# Substitutions in a minibinder against a tRNA deaminase

Target, tRNA(adenine(34)) deaminase from Bacillota (possibly one domain of it): MNDQEFMGYAIEEAKKAEALGEVPIGAIIVYQGDIIASAFNLREKLQTTSSHAEMLAIDKANETMGSWRLEDCTLYVTLEPCPMCAGAILQSRIARVVYGANDPKAGCAGRYLTY

Starting minibinder, 89 residues: QRSAAELEADIERFARLFRQYEPPLFGGRPLSEEEARRLARLFIRNYPNEDFASMSEAQLVNLMNDMVGKEFFRRKRRGEAKGPYDIIQ

Folding the sequences together gives this model.
Amino acid sequence: MNDQEFMGYAIEEAKKAEALGEVPIGAIIVYQGDIIASAFNLREKLQTTSSHAEMLAIDKANETMGSWRLEDCTLYVTLEPCPMCAGAILQSRIARVVYGANDPKAGCAGRYLTY
Amino acid sequence: QRSAAELEADIERFARLFRQYEPPLFGGRPLSEEEARRLARLFIRNYPNEDFASMSEAQLVNLMNDMVGKEFFRRKRRGEAKGPYDIIQ
């Protein structure tokens, strides 16, 4: 499965968010070809600043992997990560991020770090 | 403690959500009613102390994604699953 097919799944999560009254942002995390985490935005339902699709997906992947490290993972997200999510991506050591659209107001996905 | 009627109502509700908002792990193949009910039972079993009545459908669907991802990866690491549908057994 390639990046476009994985992004298709992140887009489907974004559609679920929209159908359920949330901003249409979806995210998945892939490890060794497997989708190990998927999430969509929950800011409205949870009334929390941090409940972005990326943050939820990272936390789920951490729990699934049993590690704060996501070094061999790729994050697919439908919108350019904001500064908060970009920081979490950096701290989790995610190897690669693919995003579907730029966010000129809040986005800061200009740097991805690997080791 | 959940009654038998409450349990069946939860199974029906969660099976509907699994089919309507299928986790990406299953690769877009539509889940059968029986498969969705098996996943619903697994979901309830994985969260025995969760107050589902206080959760929105959006929260539930996100938690369902969490459950299937954790269950599949756990079984795959143990050599107990080759693909995601093996968690439905």

The target's site combined a strand running from Asp34 to Phe40 with helical surfaces, one bearing Tyr9, Glu13, Lys16 and Leu20, another Lys60, Glu63, Thr64 and Met65. The binder met it mainly through its third helix and the loop around residues 21 to 27.

All structures and outcomes here came from computational prediction, and none was measured. Each trial made substitutions in the best binder so far, called the reference, and was compared with it.

## Trial 1: Gly69Ile

Gly69, in the binder's third helix, only grazed target Ile36 and Thr64. Substituting isoleucine was predicted to be advantageous, and this design became the reference. Ile69 lay against the target strand from Ile35 to Ser38, and binder Leu25 reached target Ile35, although the binder's loop lost backbone hydrogen bonds. Replacing a flexible glycine may have steadied the helix as well as adding contact.

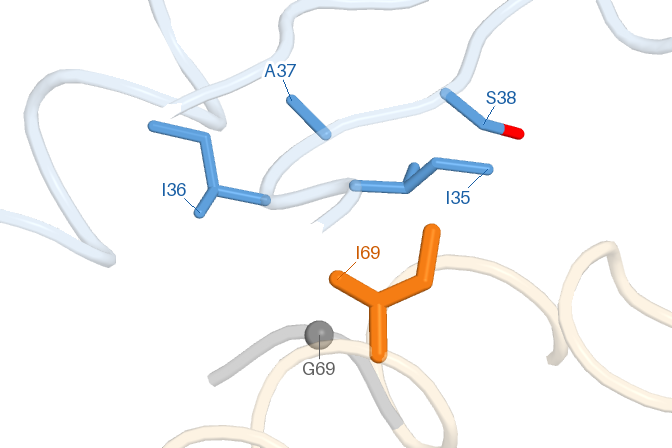
Gly69Ile with target Ile35, Ile36, Ala37 and Ser38, showing the old residue in gray, the new in orange and the target's in blue. Only one of the repeated predictions is pictured each time, with dashes for its possible hydrogen bonds; the text goes by what most predictions agree on, which may be fewer bonds.

## Trial 2: Leu25Val and Ala58Glu

The binder's loop residue Leu25 touched target Ile35, while Ala58, in the third helix, rested against target Leu20 and Phe40. The double substitution ranked lower and was dropped. Val25 made no lasting contact, and Glu58 met target Leu20, Leu42 and Lys45 but lay near the target's Glu22. Charge repulsion, crowding or lost loop packing could each have contributed.

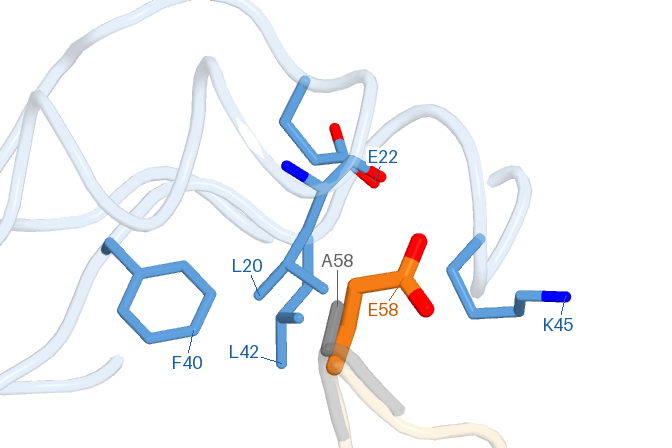
Ala58Glu with target Leu20, Glu22, Phe40, Leu42 and Lys45.

## Trial 3: Glu57Ser

Glu57, early in the binder's third helix, only brushed target Leu20. Serine there was predicted to be severely damaging, and the binder could no longer be placed with confidence. So slight a contact did not explain this; perhaps glutamate supported the start of the helix.

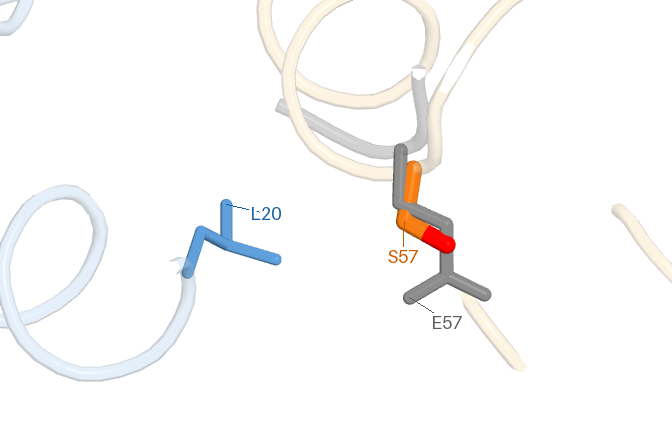
Glu57Ser beside target Leu20.

## Trial 4: Tyr21Phe

Tyr21, in the binder's loop, leaned on target Lys16 and Leu20. Removing its hydroxyl was predicted to be neutral, so the reference kept tyrosine. Phe21 held both contacts and added target Ala19, suggesting that the ring mattered more than the hydroxyl.

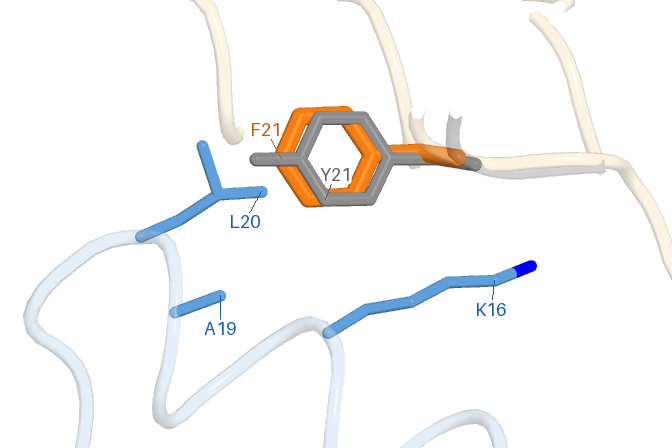
Tyr21Phe with target Lys16, Ala19 and Leu20.

## Trial 5: Ile69Phe

Binder Ile69 spanned the target strand from Ile35 to Ser38. With phenylalanine, the design was predicted to bind worse and was set aside. The ring reached only Ile35 and Ile36, and despite gains elsewhere, binder Asn62 and Asp66 lost their packing against target Phe40 and Lys60, respectively. The bulkier side chain probably shifted the helix.

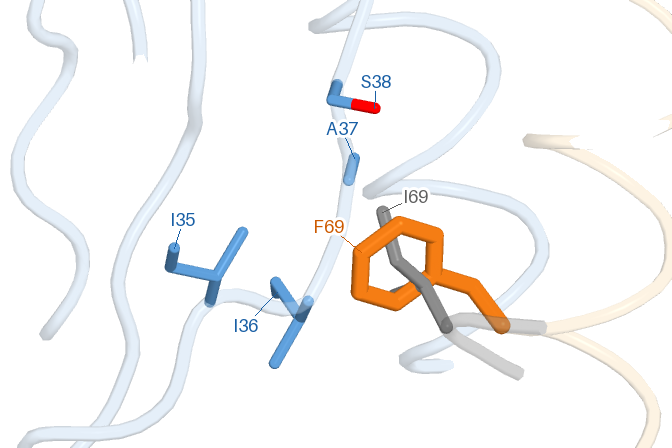
Ile69Phe against target Ile35, Ile36, Ala37 and Ser38.

## Trial 6: Lys70Tyr

Lys70, in the binder's third helix, lay against target Glu63 and Thr64 and formed a salt bridge with Glu63. The tyrosine variant was far inferior by the score. Tyr70 scarcely reached either residue. Losing the positive charge was the likely cost, and a new salt bridge between binder Asp66 and target Lys60 did not compensate.

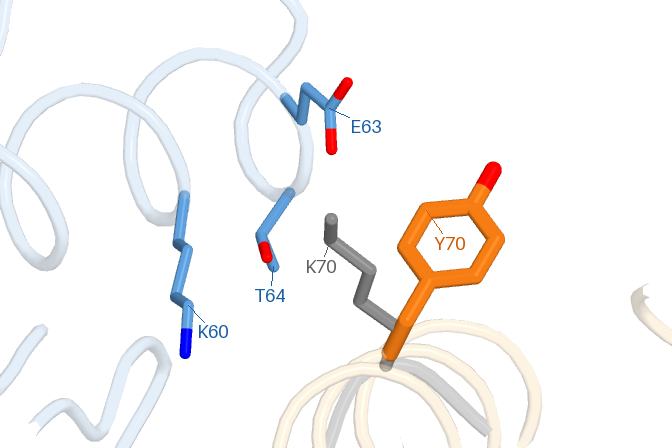
Lys70Tyr with target Lys60, Glu63 and Thr64.

## Trial 7: Ala58His

The methyl group of binder Ala58 sat against target Leu20 and Phe40. Histidine was predicted to be strongly deleterious, and no reliable arrangement of the complex emerged. Together with the earlier glutamate variant, this suggested little room for a large polar side chain.

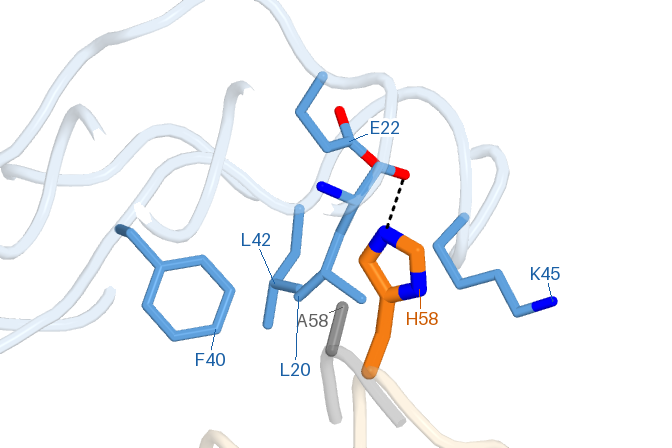
Ala58His with target Leu20, Glu22, Phe40, Leu42 and Lys45.

## Trial 8: Ser56Asn

Ser56, just before the binder's third helix, contacted target Lys45. Asparagine was predicted to be tolerated but brought no gain, so serine stayed. Asn56 only skimmed Lys45, and binder Leu25 lost touch with target Ile35. Neither contact appeared to count for much.

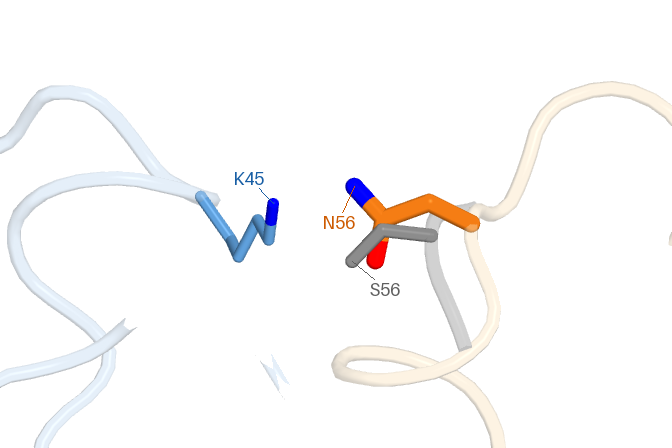
Ser56Asn beside target Lys45.

## Trial 9: Phe73Tyr

Phe73, in the binder's third helix, nestled among target Tyr31, Ile36, Thr64 and Met65. The tyrosine variant ranked higher and became the reference. Tyr73 kept Ile36 and Thr64 and exchanged the others for target Asp34. Binder Lys70 gained a hydrogen bond to the backbone of target Lys60, while binder Asn65 lost one to target Glu13. A ring with a polar tip may have suited this partly polar patch.

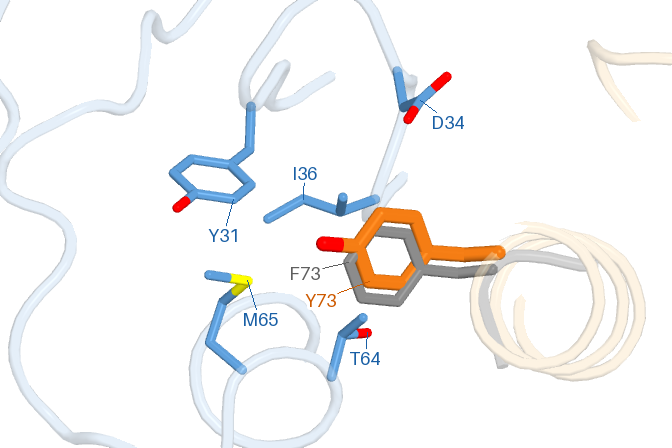
Phe73Tyr among target Tyr31, Asp34, Ile36, Thor64 and Met65.

## Trial 10: Leu25Pro

In this reference, the binder's loop residue Leu25 had no consistent target contact. Proline was predicted to be beneficial and was carried forward. The Pro25 backbone formed a hydrogen bond with target Tyr9. Binder Tyr21 reached target Ala19, and binder Pro24 reached target Glu13 and Ser38, although the third helix lost some hydrogen bonds to the target. Proline restricts backbone rotation and may have held the loop in a fitting shape.

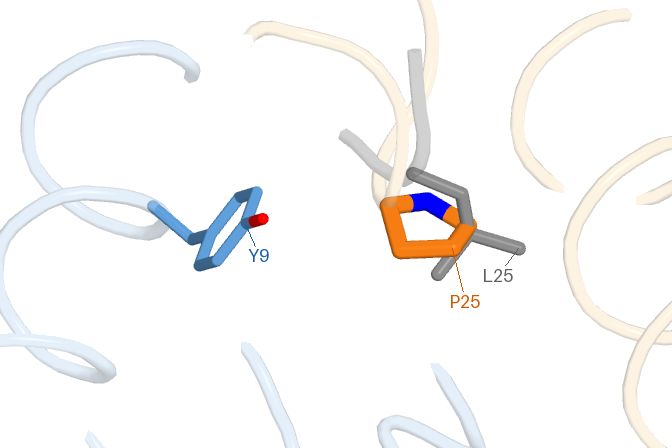
Leu25Pro beside target Tyr9.

## Trial 11: Phe26Gln

Phe26, in the same binder loop, made only glancing contact with target Tyr9. The glutamine variant was predicted to bind far worse. Gln26 was just as peripheral, but binder Pro25 lost its hydrogen bond to Tyr9 and binder Tyr21 left target Ala19. The aromatic ring may have supported the loop's shape from within the binder.

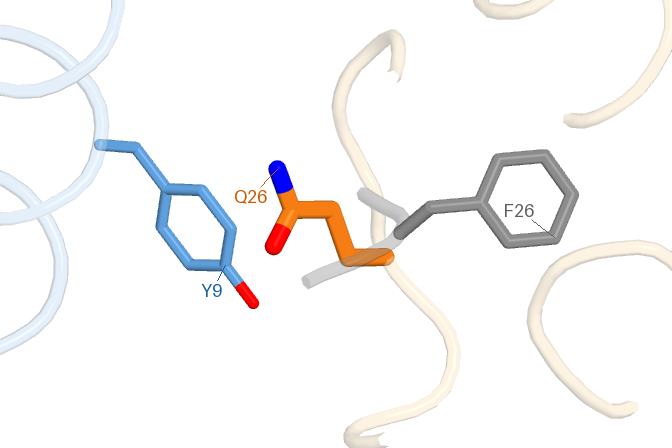
Phe26Gln near target Tyr9.

## Trial 12: Ile69Ala

Binder Ile69 still covered target Ile35 through Ser38. Alanine ranked about level with it, and the reference kept isoleucine. Ala69 touched only Ile36, with small contact changes elsewhere. The earlier gain over glycine may therefore have owed more to helix stability, or to modest packing on Ile36, than to broad coverage of the strand.

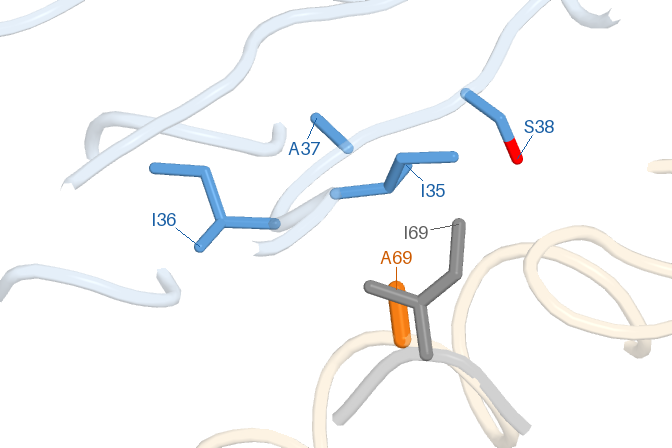
Ile69Ala against target Ile35, Ile36, Ala37 and Ser38.

## Trial 13: Pro24Ala and Phe72Tyr

The binder's loop residue Pro24 contacted target Tyr9, Glu13, Ile35 and Ser38, whereas Phe72, in the third helix, had no stable target contact. The double substitution was superior by the score, and both changes entered the reference. Ala24 retained only Tyr9, Tyr72 found no steady partner, and binder Asn65 lost its hydrogen bond to target Ser38. The contacts did not explain the gain, and neither substitution could be credited alone.

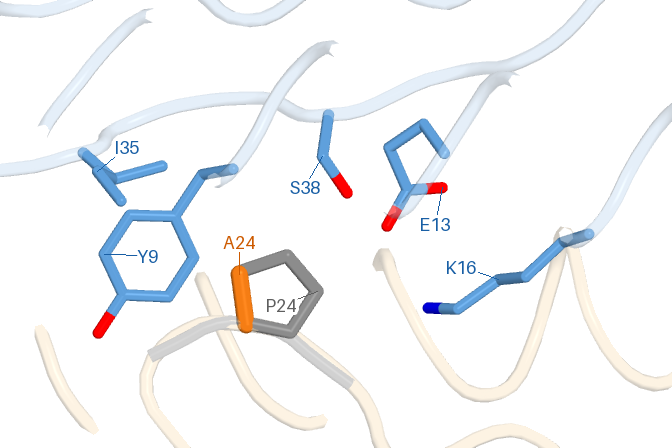
Pro24Ala with target Tyr9, Glu13, Lys16, Ile35 and Ser38.

## Trial 14: Lys70Glu

Binder Lys70 still paired with target Glu63 and touched target Thr64. Reversing its charge was predicted to be highly damaging. Glu70 made no lasting target contact, and again a salt bridge from binder Asp66 to target Lys60 did not make up the loss. Both replacements of Lys70 pointed to a need for positive charge opposite Glu63.

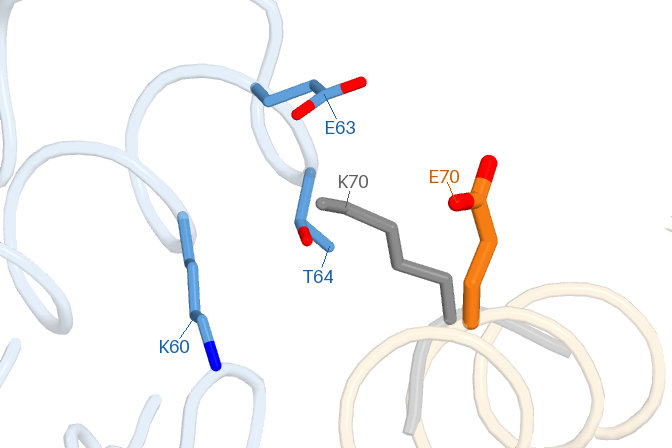
Lys70Glu with target Lys60, Glu63 and Thr64.

## Trial 15: Asp66Glu

Asp66, in the binder's third helix, rested against target Lys60, close to the like charge of target Glu63. Lengthened by one methylene group, it gave a design that ranked far lower. Glu66 had the same neighbors, while binder Ala58 and Asn62 gained contact with target Phe40 and Ala58 left target Lys45. These shifts offered no clear explanation, though the longer acid might have felt more repulsion from Glu63.

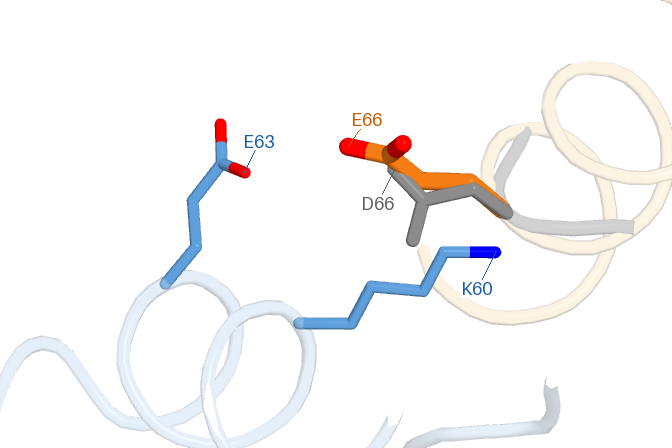
Asp66Glu with target Lys60 and Glu63.

## Trial 16: Pro23Arg

Pro23, in the binder's loop, lay just within reach of target Lys16. Arginine was predicted to be strongly deleterious and was not kept. Arg23 had no persistent target contact. The backbone hydrogen bonds from binder Glu22 to target Lys16 and from binder Pro25 to target Tyr9 disappeared, although that glutamate gained a salt bridge with Lys16. Pro23 had probably helped to hold the loop in register.

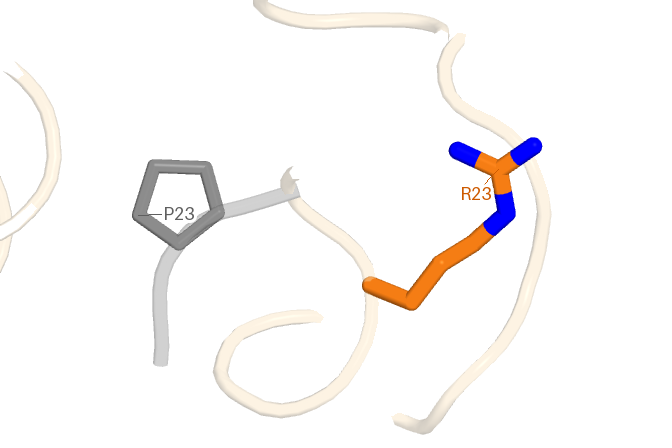
Pro23Arg, with the old binder laid onto the new pose and no target residue close enough to draw.

## The resulting design and the target's preferences

The best design came from trial 13 and carried Pro24Ala, Leu25Pro, Gly69Ile, Phe72Tyr and Phe73Tyr. It ranked far higher than the start, and its interface was predicted with confidence.

Final binder: QRSAAELEADIERFARLFRQYEPAPFGGRPLSEEEARRLARLFIRNYPNEDFASMSEAQLVNLMNDMVIKEYYRRKRRGEAKGPYDIIQ

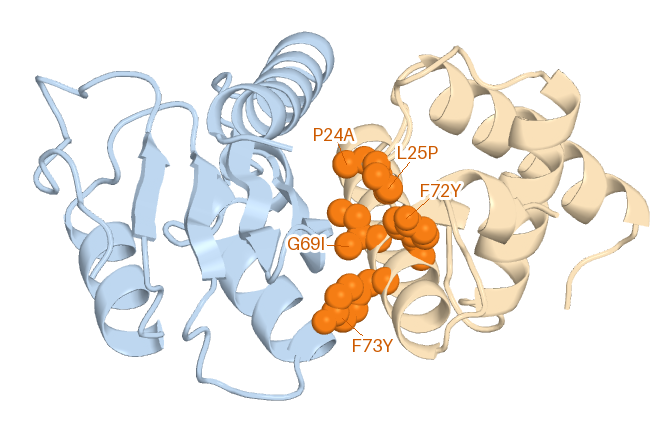
The final complex, with the target in pale blue, the binder in pale orange and the side chains that differ from the start as orange spheres.

Along the binder's third helix, the predictions favored a small side chain at 58 beside target Leu20, isoleucine or alanine at 69 over the target strand, lysine at 70 opposite target Glu63, and tyrosine at 73 near target Asp34 and Ile36. Binder Asn62, Asn65 and Lys76 supplied further polar contacts but were never varied.

In the binder's loop, the predictions favored an aromatic ring at 21 against target Lys16 and Leu20, prolines at 23 and 25, and phenylalanine at 26, the last three probably for the shape they gave the backbone.

They disfavored large polar residues at binder position 58, glycine or phenylalanine at 69, a longer acid at 66 and loss of the positive charge at 70. They also warned against treating lightly contacting residues as free to change, since the substitutions at binder Pro23, Phe26 and Glu57 all ranked far lower.